Mutating a minibinder against a bacterial DUF4258 protein

A phenylalanine stands in a loop near the target's N terminus, flanked by a histidine and a tyrosine. The surface around it includes short strands, another loop and several positively charged side chains. The target is a bacterial DUF4258 domain-containing protein, possibly just one domain of it, and the design is a helical minibinder of 91 residues.

Target sequence: MEHFYRDVPGLGNVAVSRHAQEQMQKGDISESLFQKVLLSPTGSDIPDGQDVIWREREGIRIVILIDPTPNRGAKLVKTVYRVQQQASAHR

Starting binder: MIKMSKKEREELAKLVEASFKDIEEEASGNHKLYGFLAMGKILLFEAIESGDPDDFKEIVEEIAKEGGKVKAFRKFKKEAEKLIKEIEKNQ

Computed backbone of the complex, before any changes:
């Protein structure tokens, strides 16, 4: 799995932590799905406080630290997990 | 699984901070390489915070793929590997 992404739309340089990669494996989130969502030019970012955004599409949420200390040269994917809407059970 | 103590994490953090001053200076004329090293620095501190020496070693090797041409990085890598071996030896 890639740790380094450049020219990410709206974000520039984005690093992916080992913890985020482990969370993707636990959630059965493929690298191709992650990349599709992360690199999408049409995604709407959702702010979560001052330092975090969510990039969310196709049932996954990418949690991104905008200004990770101690370095300001890049952003950090802290975690990735599936977001499920409660579907109506047909029974 | 081996977890680094607070003192061991502080020693690694000091090494990373001091070494990356020289690394960033050597790379300052190459924007692509500088941006890559900024992502790598963030990931090194994430690995230190996790306390997992295997995470730290993995990130050093990932940075080495492009950062290995930087003399200051090669010096850092040798020093970091020595310190990690001492940490692993102490359990």
């Amino acid at each position: 799995m890639e740790h380094f992404y450049r020219d990410v739309p709206g974000l520039g340089n984005v690093a992916v932590s080992r913890h985020a990669q482990e969370q993707m494996q636990k959630g059965d989130i493929s690298e191709s799905l992650f990349q599709k969502v992360l690199l999408s030019p049409t995604g709407s970012d959702i702010p979560d406080g001052q330092d975090v955004i969510w990039r969310e599409r196709e049932g996954i949420r990418i949690v991104i630290l905008i200004d990770p200390t101690p370095n300001r040269g890049a952003k950090l994917v802290k975690t990735v997990y599936r977001v499920q809407q409660q579907a109506s059970a047909h029974r | 699984m081996i977890k680094m103590s607070k003192k061991e994490r502080e020693e690694l953090a000091k090494l990373v901070e001091a070494s990356f001053k020289d690394i960033e200076e050597e790379a300052s004329g190459n924007h692509k390489l500088y941006g890559f090293l900024a992502m790598g620095k963030i990931l090194l501190f994430e690995a230190i915070e996790s306390g997992d020496p295997d995470d730290f070693k993995e990130i050093v090797e990932e940075i080495a793929k492009e950062g290995g041409k930087v003399k200051a990085f090669r010096k850092f890598k040798k020093e970091a590997e020595k310190l990690i071996k001492e940490i692993e030896k102490n359990q």

All structures and binding effects here are computed, not measured, and may be mistaken. Each candidate is made from the running best and compared with it, beginning with the starting binder. Mutations are always in the binder.

1. Q: Binder E66, in helix 3, forms a salt bridge with target R6. What does E to A at position 66 do? A: It is predicted to be strongly deleterious, and the model finds no reliable placement for the binder. Alanine is short and uncharged, so the missing partner for the arginine is the likely cause.

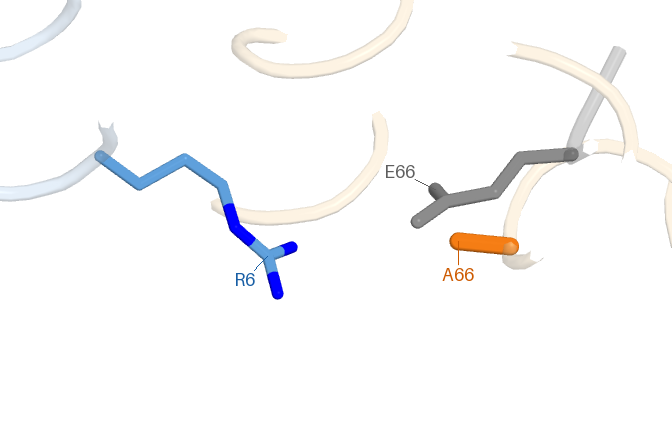
E to A at position 66 beside target R6, with the old side chain gray, the new one orange and target residues blue. The close-ups each come from a single predicted structure, whose polar contacts are dashed; the text counts only contacts that most of the models share.

2. Q: In helix 2, E46 rests against target L76 and pairs with target K78. How does E to F at position 46 fare? A: Predicted affinity is much lower, and the binding geometry becomes uncertain. A ring might suit the leucine, but it cannot balance the lysine's charge and may be too bulky.

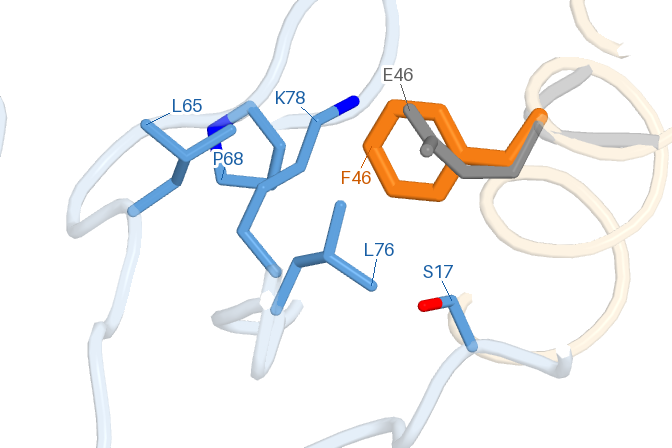
E to F at position 46, overlaid on the earlier pose, near target S17, L76 and K78.

3. Q: L43, also in helix 2, lies against target H3, F4, A15 and S17. What follows from L to I at position 43? A: The candidate is far less likely to bind, by the model, and has no dependable pose. Isoleucine is as hydrophobic as leucine but branches nearer the backbone, which suggests that exact shape matters here.

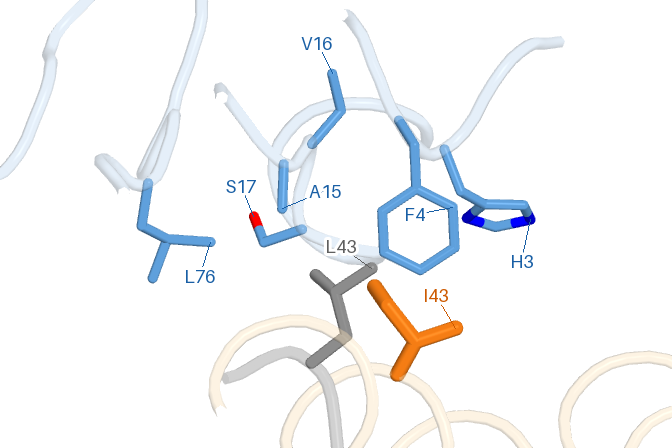
L to I at position 43 among target H3, F4, A15 and S17.

4. Q: I59 in helix 3 contacts target H3. What is the effect of I to N at position 59? A: Predicted affinity falls steeply. The asparagine makes no lasting target contact. Binder L43 also loses target S17, binder D52 loses its salt bridge to target R18, and binder K32 moves away from target R6. The nonpolar isoleucine probably helps seat the neighbouring interface as well as covering the histidine.

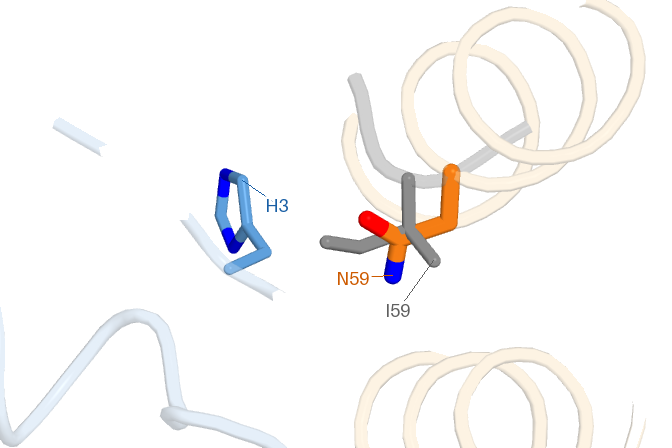
I to N at position 59 next to target H3.

5. Q: E62 in helix 3 lies against target F4. How does E to T at position 62 compare? A: This mutation is predicted to be highly deleterious, leaving no convincing complex. Glutamate's methylene groups can rest on an aromatic ring while its charge stays exposed. Threonine may lack the reach, and it is less at home in a helix.

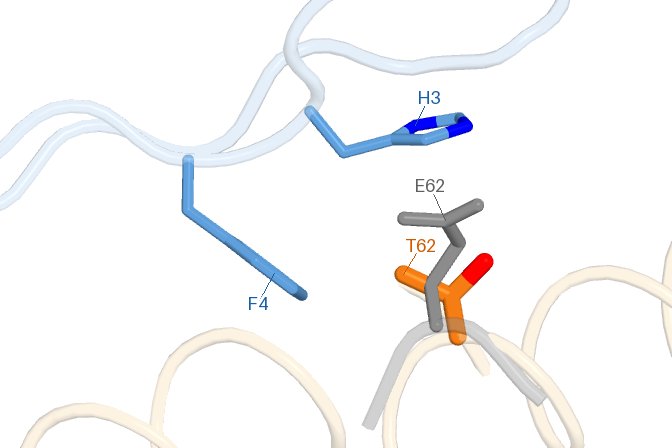
E to T at position 62 with target H3 and F4.

6. Q: In helix 2, K41 has no stable target contact, while I42 touches target P68, A74 and L76. What happens with K to Q at position 41 and I to L at position 42? A: By the model, binding is much less likely, and the binder's placement is unresolved. Leucine may fit that nonpolar patch poorly, but either mutation could be responsible.

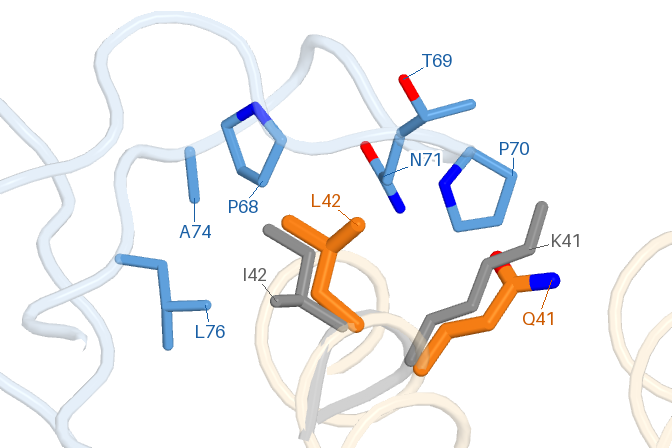
K to Q at position 41 and I to L at position 42, overlaid on the earlier pose, near target P68, T69, A74 and L76.

7. Q: With binder K41 still making no lasting contact, what does K to R at position 41 do alone? A: It is predicted to be beneficial, and this candidate becomes the running best. The new arginine sits near target R72. Like charges would normally repel, so the contacts do not explain the gain.

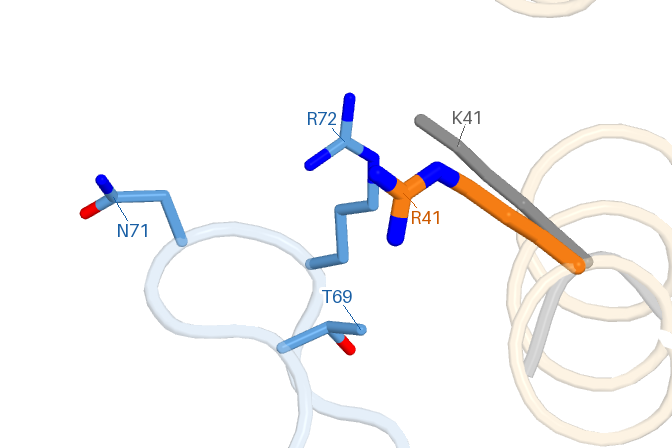
K to R at position 41 near target T69, N71 and R72.

8. Q: K32 in helix 2 touches target R6, and binder R41 is near target R72, each facing a like charge. What comes of K to T at position 32 with R to Y at position 41? A: Predicted affinity is higher, and both mutations are carried into the new running best. T32 only grazes target R6, while Y41 lies against target T69 and R72. Less repulsion and a ring against the arginine could both help, though their shares cannot be separated.

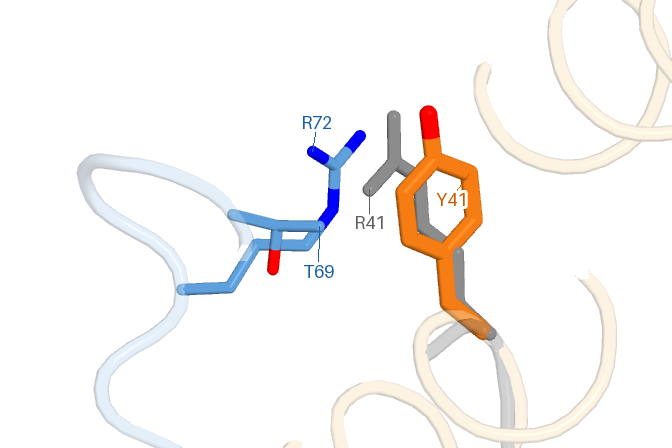
R to Y at position 41 with target T69 and R72.

9. Q: F36 in helix 2 contacts target F4 and R6. What is the result of F to M at position 36? A: The candidate is less likely to bind, by the model. Methionine keeps F4 but loses R6, which binder T32 now touches. A flat ring probably spans the target's aromatic and arginine side chains better than a flexible chain does.

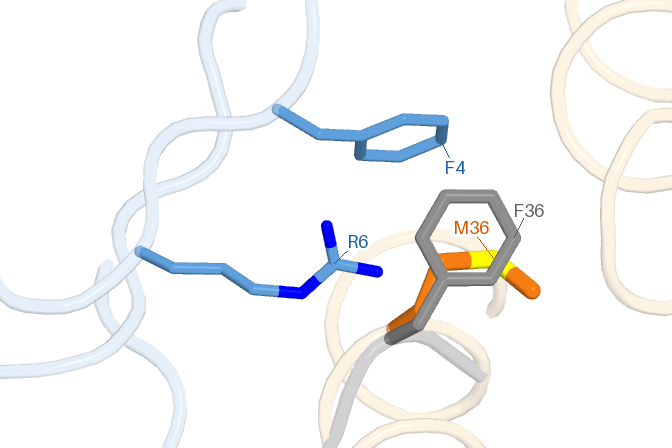
F to M at position 36 beside target F4 and R6.

10. Q: D55 in helix 3 rests against target R18. How does D to E at position 55 fare? A: Predicted affinity is lower. Glutamate still touches R18, but contacts shift around the target loop bearing R72. Binder E24 and A38 lose R72 and binder Y41 loses T69, while new contacts form with target P70, G73 and A74. The longer side chain may nudge the binder out of position.

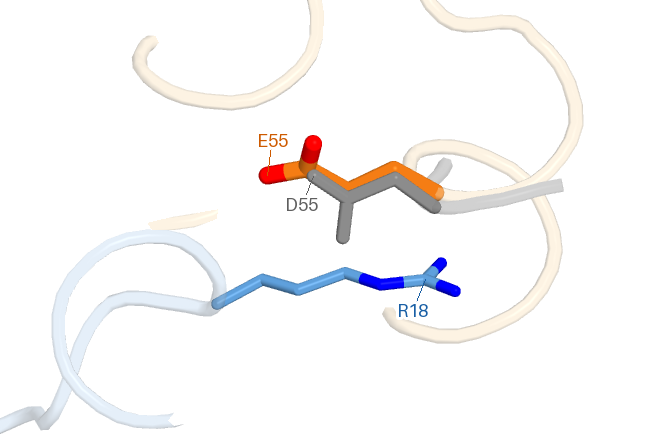
D to E at position 55 next to target R18.

11. Q: In helix 3, E58 hydrogen bonds to target H3, and I63 just brushes target F4. What do E to S at position 58 and I to M at position 63 do? A: Together they are predicted to be strongly deleterious. S58 has no persistent contact, and M63 remains marginal to F4. The binder again loses contacts with target T69 and R72, gaining others with N71 and A74. The lost hydrogen bond is a plausible cause, but neither mutation is tested alone.

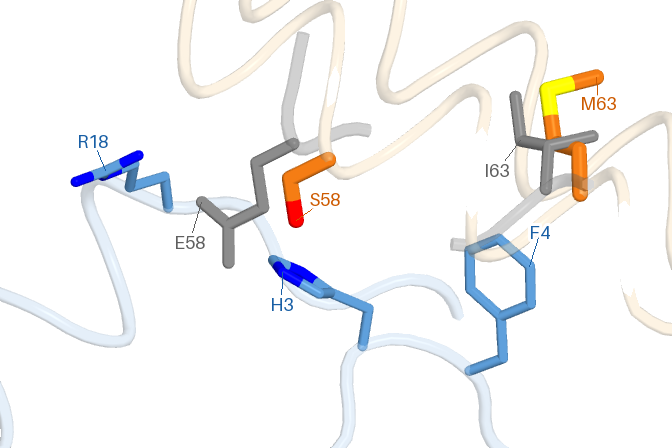
E to S at position 58 and I to M at position 63 with target H3, F4 and R18.

12. Q: E24 in helix 1 forms a salt bridge with target R72. What follows from E to Q at position 24? A: The model rates binding as less likely. Glutamine holds no target contact, binder Y41 loses target T69 and R72, and binder A38 trades R72 for G73. Since the size hardly changes, it is probably the charge that holds R72 where the tyrosine can meet it.

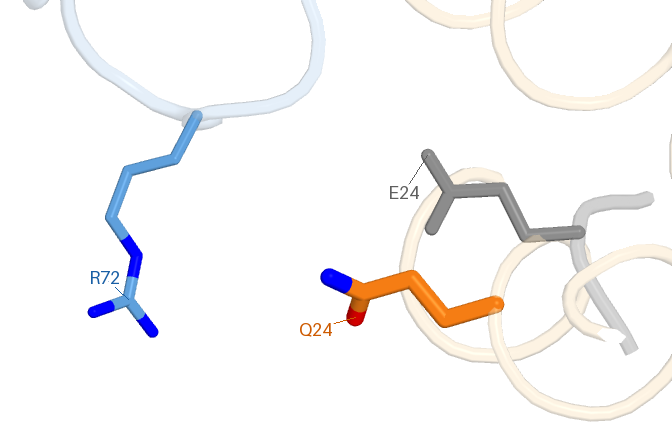
E to Q at position 24 near target R72.

13. Q: D52, in the loop between binder helices 2 and 3, pairs with target R18. What is the effect of D to N at position 52? A: A large drop in affinity is predicted. Asparagine no longer engages the target, and binder contacts shift from target T69 and R72 toward N71 and G73. This similarly shaped but neutral replacement suggests that the salt bridge helps orient the whole binder.

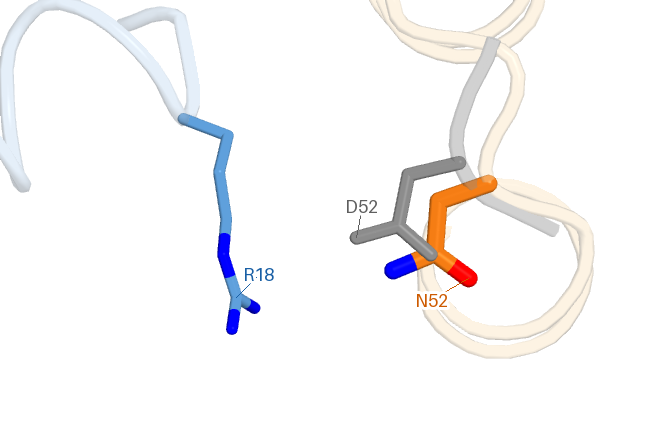
D to N at position 52 near target R18.

14. Q: Binder Y41 lies against target T69 and R72. How does Y to Q at position 41 compare? A: It is predicted to be highly deleterious, and no trustworthy pose emerges. Glutamine probably cannot replace the ring's broad surface. That may be only part of the reason, since the starting lysine made no firm contact here and still allowed a pose.

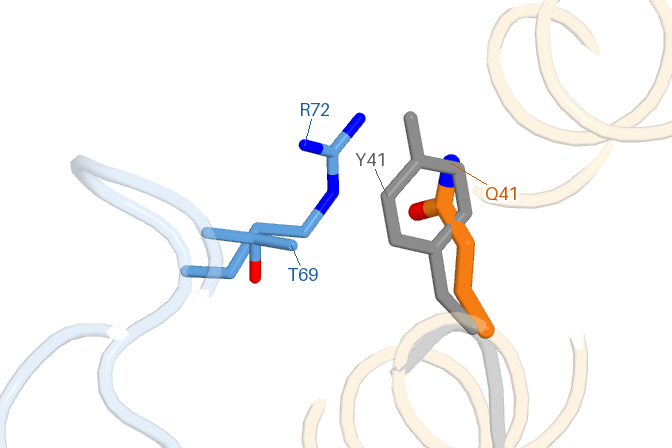
Y to Q at position 41, overlaid on the earlier pose, with target T69 and R72.

15. Q: Next to Y41 and its contacts with target T69 and R72, binder I42 touches target P68, T69, A74 and L76. What happens with Y to G at position 41 and I to F at position 42? A: Predicted affinity is far lower, with no settled binding mode. Glycine removes the ring and may loosen the helix, while phenylalanine may crowd the patch. Either could account for the loss.

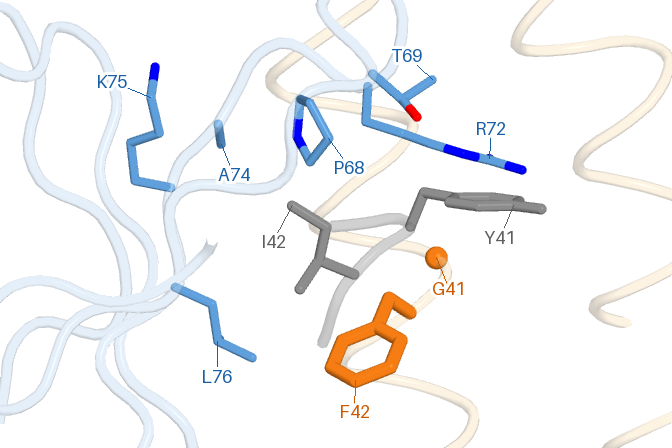
Y to G at position 41 and I to F at position 42 near target P68, T69, R72, A74 and L76.

16. Q: In helix 2, F36 touches target F4 and R6, and M39 lies across target F4, N13, V14 and A15. What comes of F to L at position 36 with M to Q at position 39? A: Binding is far less likely, by the model, which cannot place the binder with confidence. The pair removes a ring and puts a polar amide against a largely nonpolar surface, and both may contribute.

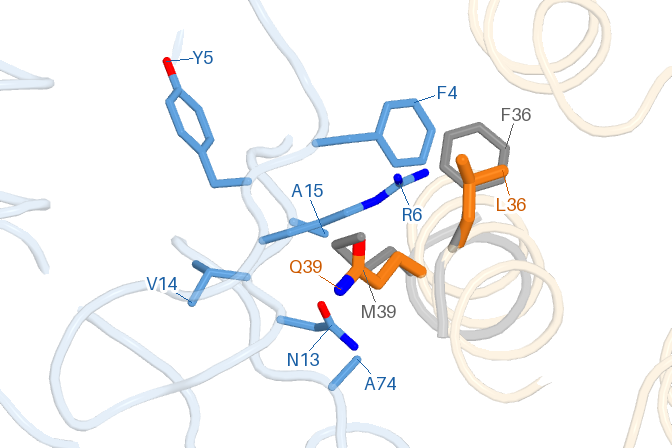
F to L at position 36 and M to Q at position 39, overlaid on the earlier pose, near target F4, R6, N13, V14 and A15.

17. Q: Binder E46 touches target S17 and L76 and pairs with K78, while binder E62 rests on target F4. What do E to L at position 46 and E to I at position 62 do? A: The pair is predicted to be severely deleterious, and the pose is uncertain. Their effects cannot be separated, but as in candidates 2 and 5, losing the lysine's partner or shortening and branching the side chain beside F4 could be costly.

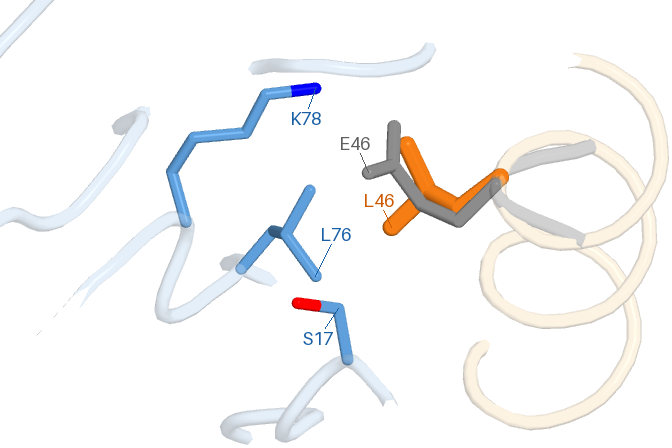
E to L at position 46, overlaid on the earlier pose, with target S17, L76 and K78.

18. Q: Binder I42 meets target P68, T69, A74 and L76, and binder L43 meets target H3, F4, A15 and S17. How do I to T at position 42 and L to V at position 43 fare? A: Predicted affinity drops sharply, and no credible arrangement is found. Both side chains shrink and one turns polar, probably leaving gaps, although neither mutation can be singled out.

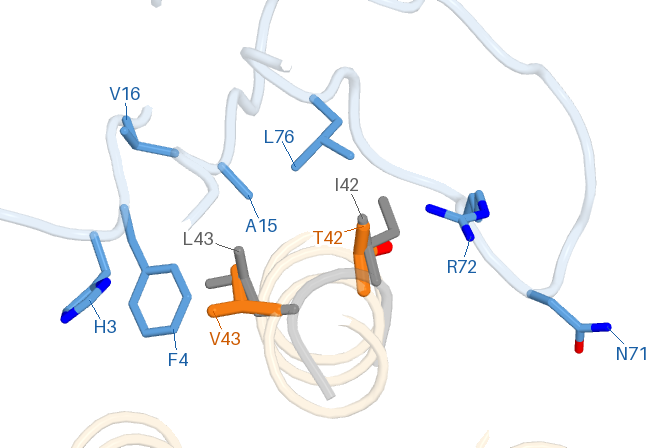
I to T at position 42 and L to V at position 43 near target H3, F4, A15 and L76.

The overall best is candidate 8, which differs from the start by K to T at position 32 and K to Y at position 41. Its interface is confidently modelled, and its predicted affinity is much higher than the starting binder's.

Final binder: MIKMSKKEREELAKLVEASFKDIEEEASGNHTLYGFLAMGYILLFEAIESGDPDDFKEIVEEIAKEGGKVKAFRKFKKEAEKLIKEIEKNQ

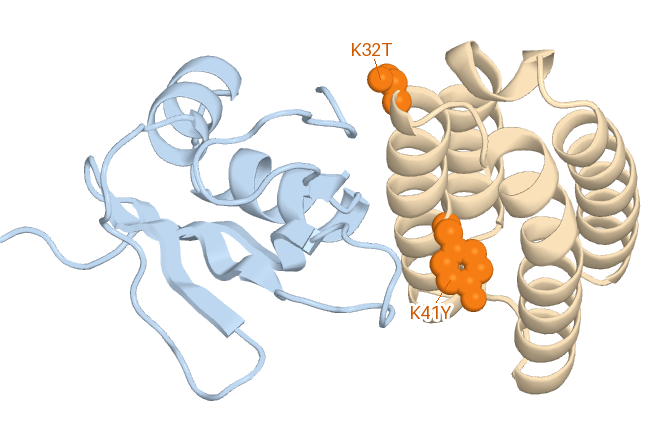
The whole final complex, with the target pale blue, the binder pale orange and the side chains that differ from the start as orange spheres.

The predictions favor a closely fitted nonpolar face on binder helix 2. They prefer a ring at position 36 for target F4 and R6, leucine at 43 for target H3, F4, A15 and S17, and tyrosine at 41 for target T69 and R72. Binder M39 on the target strand and I42 on target P68, A74 and L76 complete this face, though both are only mutated in pairs. In helix 3, the model favors a nonpolar I59 against target H3 and the long E62 against target F4.

Around this face, the predictions favor acids opposite the target's positive charges: binder E24 for R72, E46 for K78, D52 and the short D55 for R18, and E66 for R6. Binder E49 also pairs with target K78 but is untested, and the support for E58 at target H3 and an uncharged residue at 32 comes from paired mutations. The model's results argue against neutralizing the salt bridges, making the nonpolar contacts polar, or assuming that a similar side chain will fit as well.